Student: The target is a SLOG family protein from Bosea.

Target sequence: MTTAIICGGRSYGIVPSDHAPAAYERLRADADREKARLAQILMAAVDRLGIDRMVMGDQKGADYLASSWCHEHDVPFQVYEADWRTHGDAAGPIRNLQMIKEERPMPEICIAFPGSRGTRNMVKQAQAHFLRVIPIDWTP

Starting minibinder: MKSLDEHIDDVARAIREGRDPADIDEDDLLAVAEALPVYAGYGGVDLDALDPTQRERAVERLAYLVANGRYDEFKRRVRRRLQ

In silico complex, binder last:
């Protein structure tokens, strides 16, 4: 079992709901490009890196696109939900650590699409546990 | 003087023997902890010492690499980067 952690921004591959009408076509094209990019990367992870299981958070954007891709392609996956009610602002970081510590065997790699503070936390924790980290289209 | 390979091999042997991470030689663990970031692709670090959490993480990661057929590639990649 060779597992990848997939992470990225909540807006990755998403058309913002509060956009100006005139911006829709550009934002739609950006979201479509990001969705296609994620699909390309996950397919390459399976085909070239031998990844056969993926884990991700429960947020919109990269998380949702990744779990949807896995479902569509019959790749085993597990969504790790953050418990905001119990942990408040620490819920995201705690969930990120769970993906490293609760997966058996330990994840081989963390693939990180562009994101914000939550994505940087995932990358920081992966690095602290000596996982390979592949940032996609950004530099940590 | 032990080589980097010898340091790493000694930790791998200790892991295979089921030794407590707290009982593994500090210099061997430091060598592993410096090599793991190189394998991970984000460069080496120089460390003076490991705290207990770093020690546990280094042992866990090397144990994974050993158990999952990554050990030889790990050593090759580390050697290439540190030549």
């Amino acid at each position: 079992m060779t597992t990848a952690i997939i992470c990225g921004g909540r807006s990755y591959g998403i058309v913002p709901s509060d956009h100006a009408p005139a911006a829709y076509e550009r934002l739609r094209a950006d979201a479509d490009r990001e969705k296609a990019r994620l699909a390309q990367i996950l397919m390459a992870a399976v085909d070239r890196l031998g990844i056969d299981r993926m884990v991700m958070g429960d947020q919109k954007g990269a998380d949702y696109l990744a779990s949807s891709w896995c479902h569509e392609h019959d790749v085993p996956f597990q969504v790790y939900e953050a418990d905001w009610r119990t942990h408040g602002d620490a819920a995201g970081p705690i969930r990120n650590l769970q993906m490293i510590k609760e997966e058996r065997p330990m994840p081989e790699i963390c693939i990180a699409f562009p994101g914000s503070r939550g994505t940087r936390n995932m990358v920081k924790q992966a690095q602290a546990h000596f996982l390979r980290v592949i940032p996609i289209d950004w530099t940590p | 003087m032990k080589s980097l390979d010898e340091h790493i091999d000694d930790v791998a042997r200790a892991i295979r023997e089921g030794r407590d991470p707290a009982d593994i030689d500090e210099d061997d663990l430091l060598a592993v902890a410096e090599a793991l970031p190189v394998y991970a692709g984000y460069g080496g670090v120089d460390l003076d010492a490991l705290d207990p959490t770093q020690r546990e993480r280094a042992v866990e990661r090397l144990a994974y690499l050993v158990a999952n057929g990554r050990y030889d590639e790990f050593k090759r990649r580390v050697r290439r980067r540190l030549q």

Tutor: All structures and binding effects discussed here are computed, not measured.

Student: The first mutant carries R13->E and Y42->Q. Binder R13 has no lasting target contact, while loop residue Y42 rests against target Q127 and hydrogen-bonds to its backbone. What happens?

Tutor: The pair is predicted to boost binding, and both mutations are kept. Q42 still lies against Q127 and E13 makes no stable contact, so the contacts don't explain the gain.

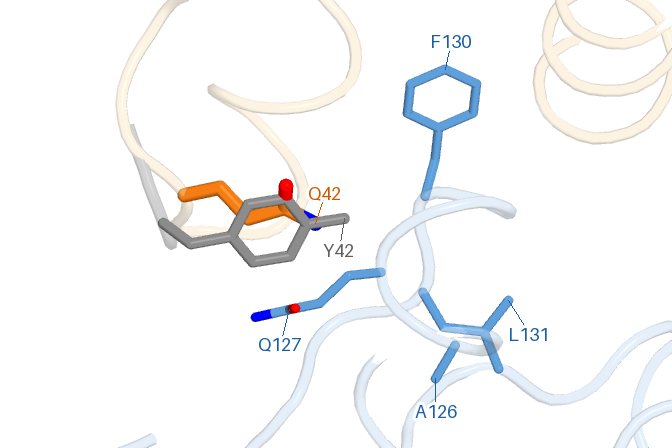
Y42->Q, with the old side chain gray, the new one orange, and target residues including Q127 and L131 blue. Each close-up shows one of several predicted models, with close polar atoms joined by dashes; some don't hold up in repeat predictions, and the text doesn't count them.

Student: What about Y39->K, A40->S and Q42->R? Y39 hydrogen-bonds to target E108, A40 grazes target F130 through V133, and Q42 touches target Q127.

Tutor: Predicted affinity falls sharply, and no reliable binding pose emerges. Added positive charge near target R132 may be unfavorable.

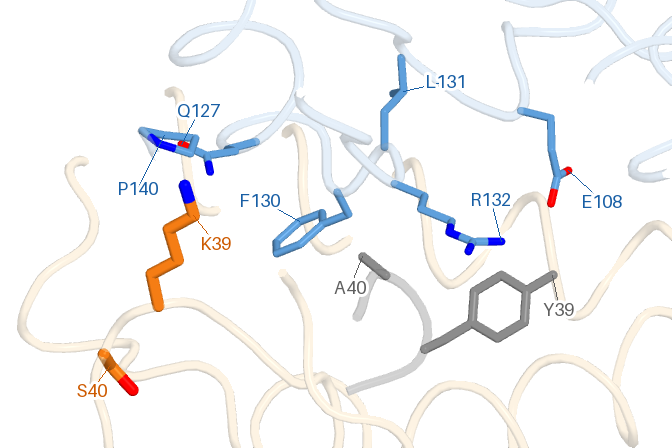
A40->S and Y39->K, overlaid on the earlier pose, with target E108, F130 and R132.

Student: And A58->I with A67->E, both in helix 3? A58 just brushes target F130, and A67 has no regular partner.

Tutor: This mutant outperforms in silico and becomes the best design so far. I58 sits against F130, while E67 stays free and binder R57 loses its hydrogen bond to target H129. The larger hydrophobic side chain plausibly covers the aromatic ring better.

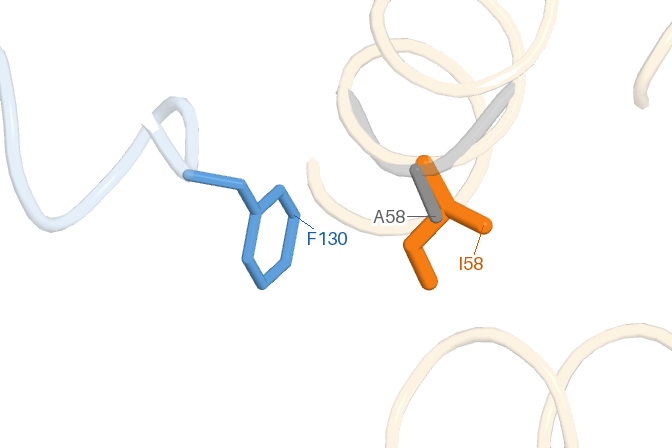
A58->I beside target F130.

Student: Next come L36->I and R61->S. L36 touches target F130. R61 lies against target M106, F130 and L131, and hydrogen-bonds to the backbone of P107, E108 and F130.

Tutor: They are predicted to weaken binding greatly, leaving no dependable pose. Serine is probably too short to reach the backbone groups that arginine holds.

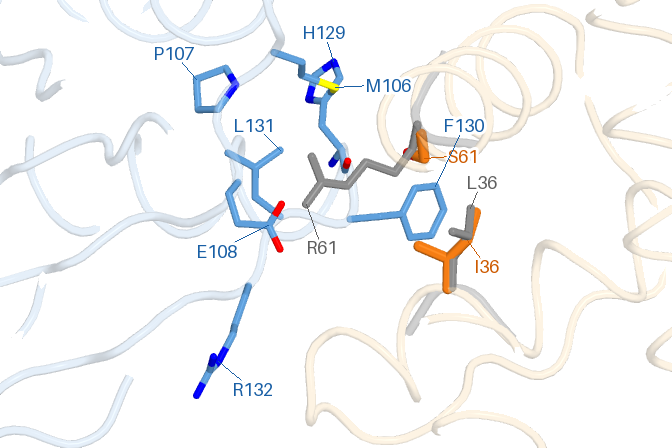
R61->S and L36->I, overlaid on the earlier pose, with target P107, E108 and F130.

Student: How do E60->D and R70->Y fare? E60 forms a salt bridge with target K101 and touches M106. R70 forms one with target E108 and hydrogen-bonds to T2.

Tutor: The mutant underperforms badly in silico and cannot be placed with confidence. Both salt bridges may suffer, since aspartate is shorter and tyrosine is uncharged.

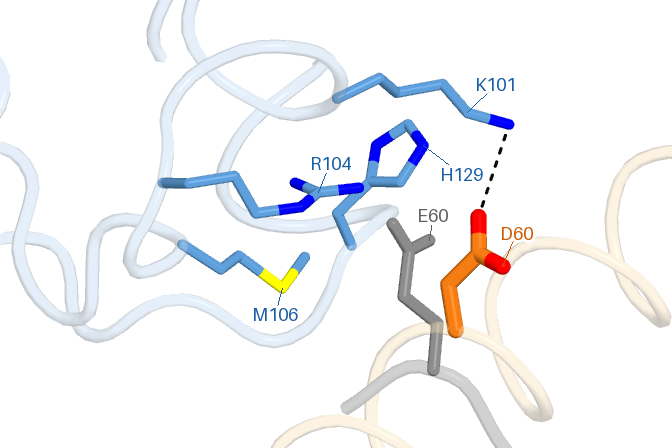
E60->D near target K101 and M106.

Student: Suppose we combine Y39->E and R61->K? Y39 bonds to target E108, and R61 holds the target backbone.

Tutor: Predicted affinity drops steeply, and the binder adopts another pose. E39 has no stable contact, and K61 makes only a salt bridge with E108. Positive charge alone seems a poor substitute for arginine's flat, hydrogen-bonding tip, though E39 could also contribute.

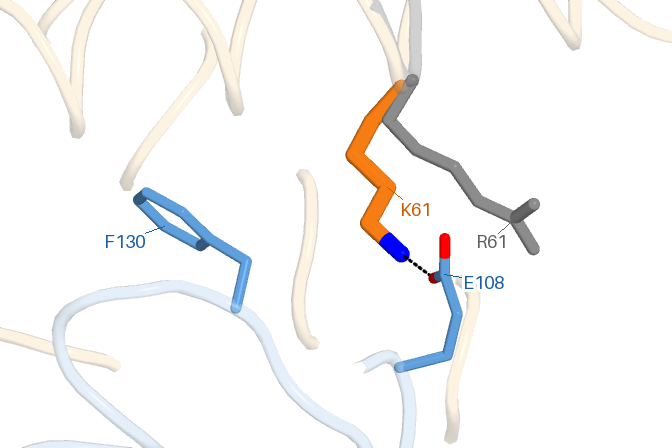
R61->K, with the old binder overlaid on the new pose, near target E108 and F130.

Student: What of P37->I with R70->Y? P37 rests on target F130, and R70 engages target T2 and E108.

Tutor: Together they are predicted to diminish binding severely. I37 still meets F130, but Y70 only skims target M1, and binder Y39 and R61 lose contacts too. The missing salt bridge to E108 is a likely contributor.

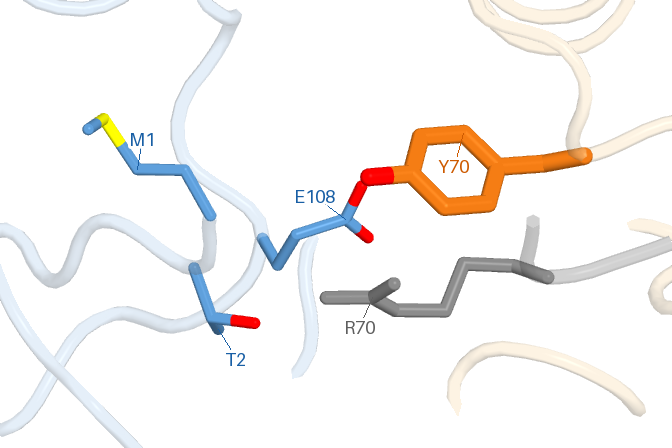
R70->Y with target M1, T2 and E108.

Student: Take R57->Q and N68->D. R57 leans on target A128 and H129, and N68 lightly touches target P105.

Tutor: Predicted affinity falls a long way, with no trustworthy pose. The old contacts offer no clear explanation, and either mutation could be responsible.

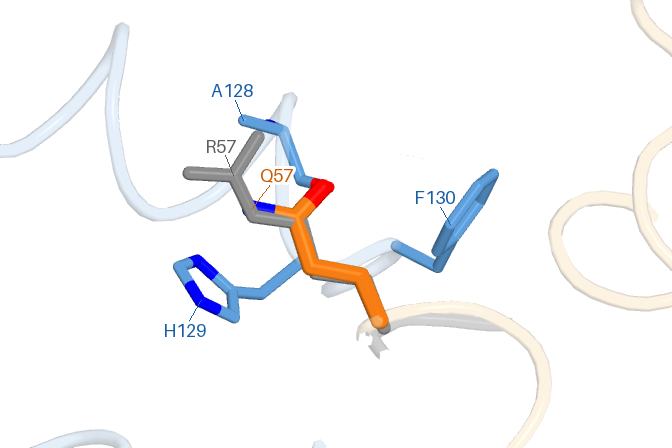
R57->Q near target A128, H129 and F130.

Student: And L36->F with R61->S? Both original residues contact target F130, and R61 also bonds to the target backbone.

Tutor: This pair is predicted to weaken binding markedly, and its placement is uncertain. R61->S has now fared poorly alongside two different residues at position 36, which suggests that losing arginine matters.

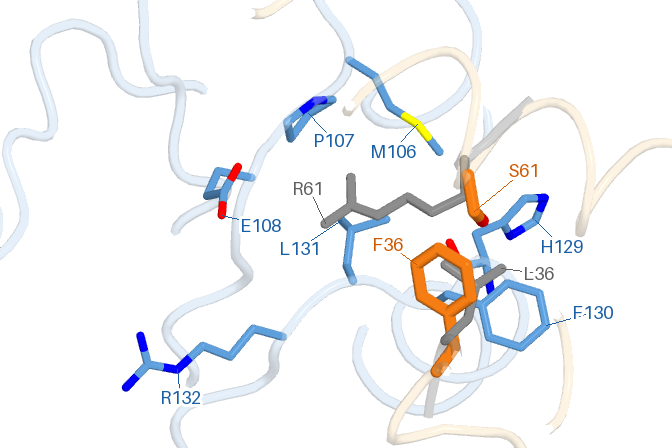
R61->S and L36->F, overlaid on the earlier pose, with target M106, F130 and L131.

Student: What do R57->F and E60->L do? R57 touches target A128 and H129, while E60 meets target K101 and M106.

Tutor: In silico, the mutant falls far below the best design so far. No convincing pose appears. Leucine cannot pair with K101's charge, which may be part of the cost.

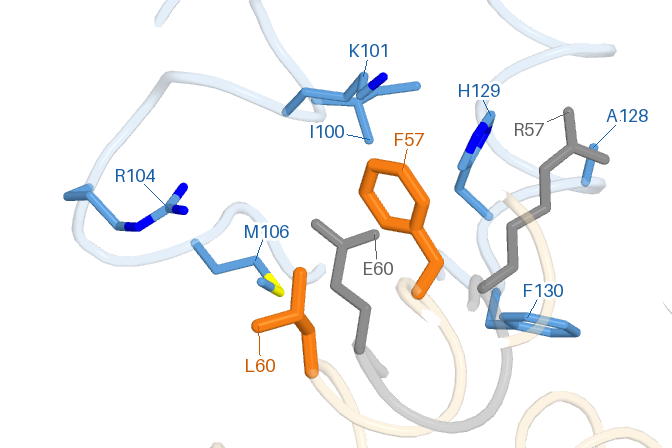
R57->F and E60->L with target K101, M106 and H129.

Student: How about R57->V and R61->Y? These arginines lie against target H129 and F130, respectively.

Tutor: A large fall in affinity is predicted, without a settled pose. Tyrosine's rigid ring and single hydroxyl probably cannot reproduce R61's backbone hydrogen bonds.

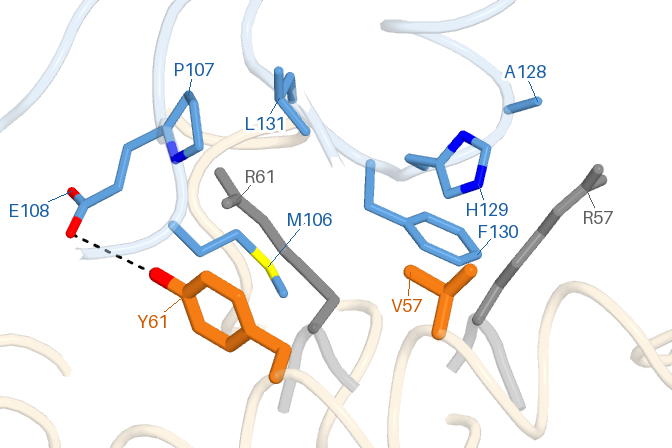
R61->Y and R57->V near target P107, H129 and F130.

Student: Then Q42->R with R57->E? Q42 touches target Q127 and bonds to its backbone, and R57 sits against target A128 and H129.

Tutor: The mutant underperforms heavily in silico, and the pose shifts. R42 moves against target R132, while E57 touches target H129 and F130 and forms a salt bridge with K101. Other contacts appear, but binder P37 leaves F130, and Y39 and R61 lose their hydrogen bonds to target E108. The new contacts apparently don't repay the displacement.

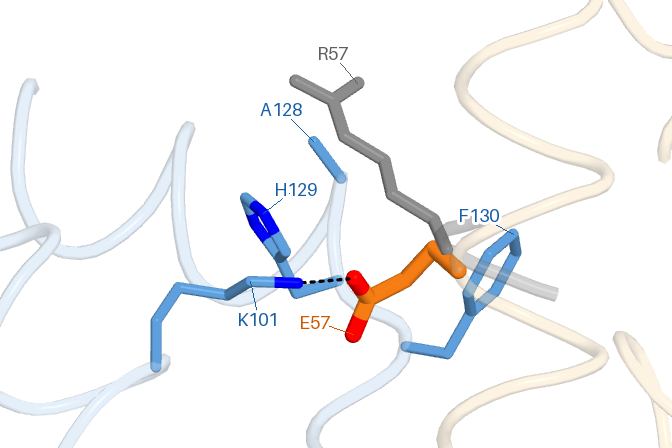
R57->E with target K101, H129 and F130.

Student: Consider L36->N and R61->Y, which replace two residues resting on target F130.

Tutor: They are predicted to diminish binding greatly, and no pose is reliable. Polar asparagine probably suits the ring poorly, compounding the loss of arginine.

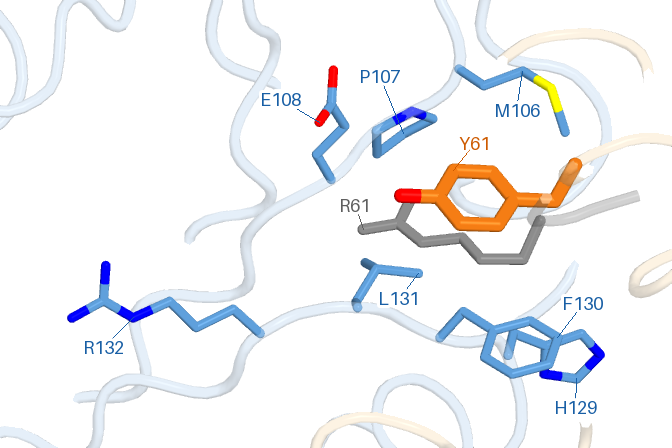
R61->Y near target M106, E108 and F130.

Student: What follows from E60->G and R61->Q? E60 pairs with target K101, and R61 bonds to the backbone of target P107, E108 and F130.

Tutor: Predicted affinity plunges, and the binder sits differently. G60 has no persistent contact, and Q61 keeps only the backbone bond to F130. Glutamine seems unable to span both target loops as arginine does.

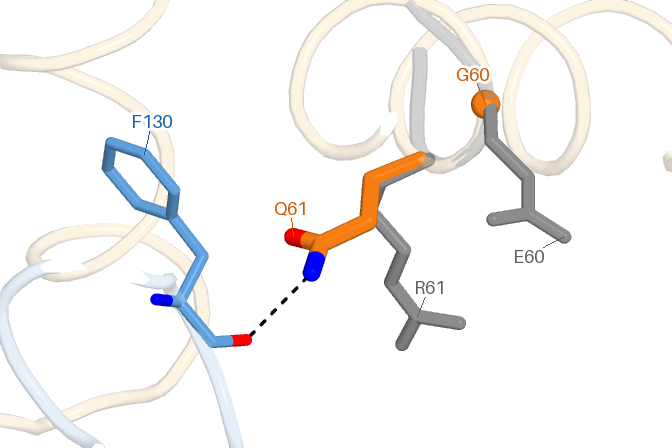
R61->Q and E60->G, with the old binder overlaid on the new pose, beside target F130.

Student: And R61->Y with Y64->G? R61 links those loops, while Y64 lies on target P105 and M106 and hydrogen-bonds to E108.

Tutor: Binding is predicted to weaken drastically, with no well-defined pose. Besides the loss of arginine, glycine removes an aromatic surface and may destabilize helix 3.

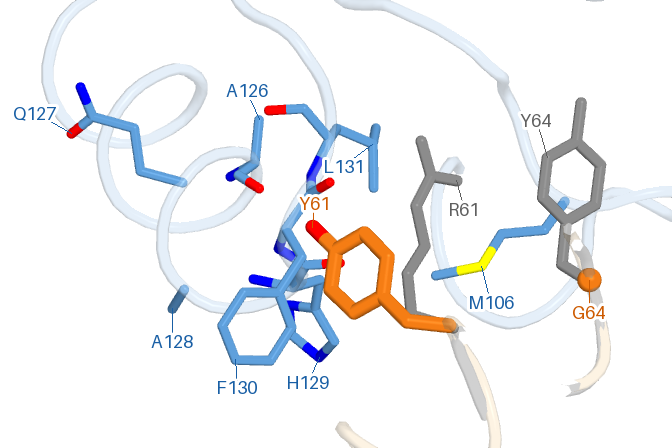
R61->Y and Y64->G, overlaid on the earlier pose, with target M106, H129 and F130.

Student: What about L36->E and A40->V in helix 2? In the best design so far, both positions touch target F130.

Tutor: This mutant does far worse in silico and finds no secure placement. A charge against the ring is probably costly, and branched valine may crowd it.

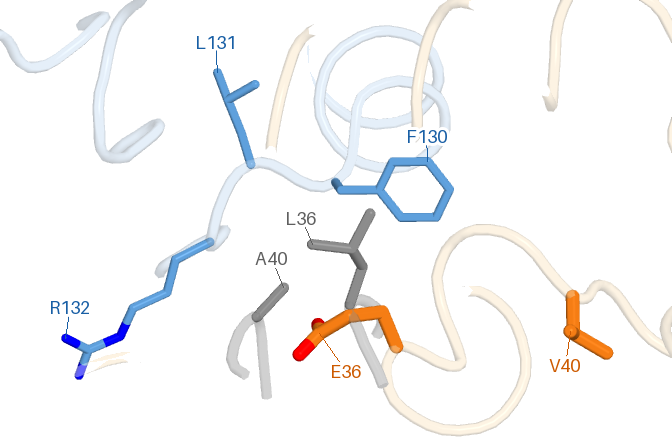
L36->E and A40->V, overlaid on the earlier pose, with target F130, L131 and R132.

Student: Now P37->A, R57->A and Y64->F. P37 touches target F130, R57 meets target A128 and H129, and Y64 contacts target P105 and M106 and hydrogen-bonds to E108.

Tutor: The trio is predicted to strengthen binding, and all are carried forward. A37 stays on F130, A57 on H129, and F64 lies against M106 and E108. Binder A33 now reaches F130, and R61 gains a backbone bond to H129. However, Y39 and R61 lose their hydrogen bonds to E108, and E60 leaves M106. Smaller side chains may let the helices settle more snugly, but no single mutation can take the credit.

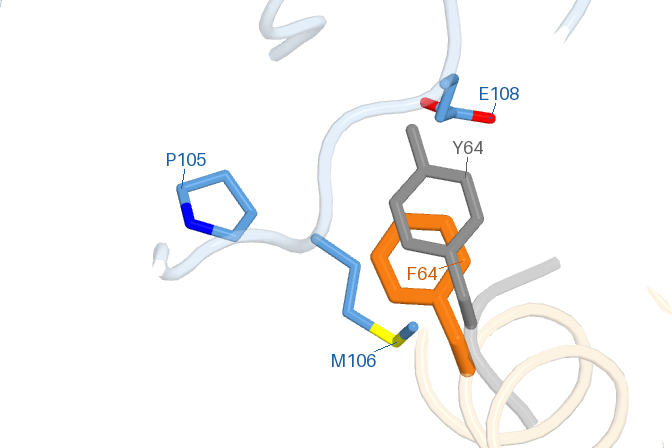
Y64->F with target P105, M106 and E108.

Student: How do G44->P in a loop and D72->E in helix 4 compare? Neither original residue keeps contact with the target.

Tutor: Predicted affinity is essentially unchanged, so neither is kept. The new residues don't engage the target either, which probably explains it.

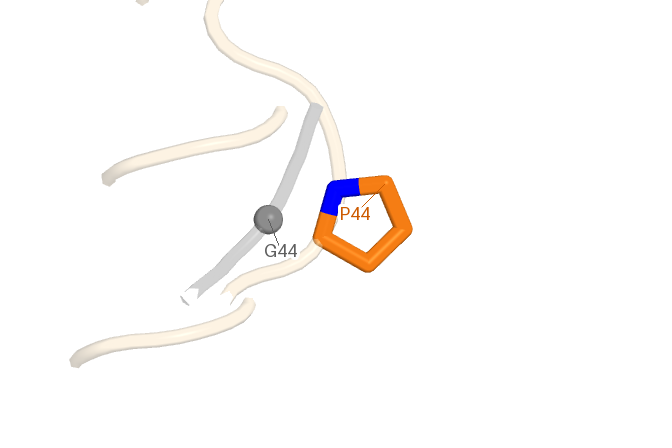
G44->P, with no target residue near enough to draw.

Student: Which design comes out best overall?

Tutor: The one combining R13->E, P37->A, Y42->Q, R57->A, A58->I, Y64->F and A67->E. It far outperforms the start in silico, and its interface is predicted with confidence.

Final sequence: MKSLDEHIDDVAEAIREGRDPADIDEDDLLAVAEALAVYAGQGGVDLDALDPTQREAIVERLAFLVENGRYDEFKRRVRRRLQ

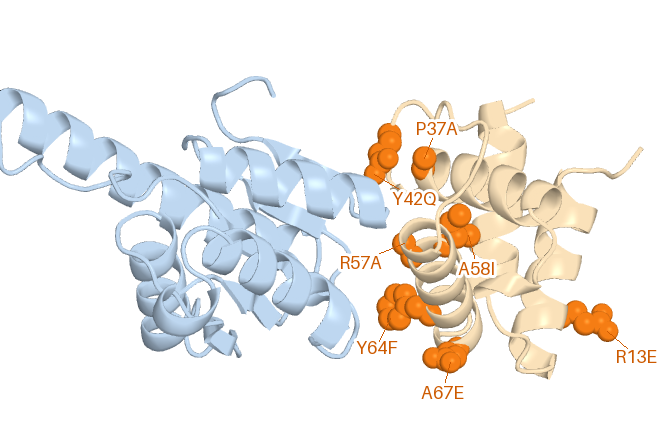
The final complex, with the target pale blue, the binder pale orange, and side chains that differ from the start as orange spheres.

Student: So what does this target want from a binder?

Tutor: The predictions favor a nonpolar cradle around target F130, built from binder A33, L36, A37, A40 and I58. They also favor arginine at binder position 61, lying against F130 and bonding to the backbone of target P107 and H129. Every mutant replacing it fares far worse in silico, even with lysine, although each carries another mutation too.

Around that core, they favor salt bridges from binder E60 to target K101 and from binder R70 to target E108, an aromatic ring at binder position 64 against target M106, and binder Q42 bonding to the backbone of target Q127 and L131. Alanine suffices at binder position 57.

The predictions argue against polar residues at binder position 36, charges at 39, arginine at 42, glycine at 64, and disturbing either salt bridge. Because the mutations come in groups, these preferences remain inferences.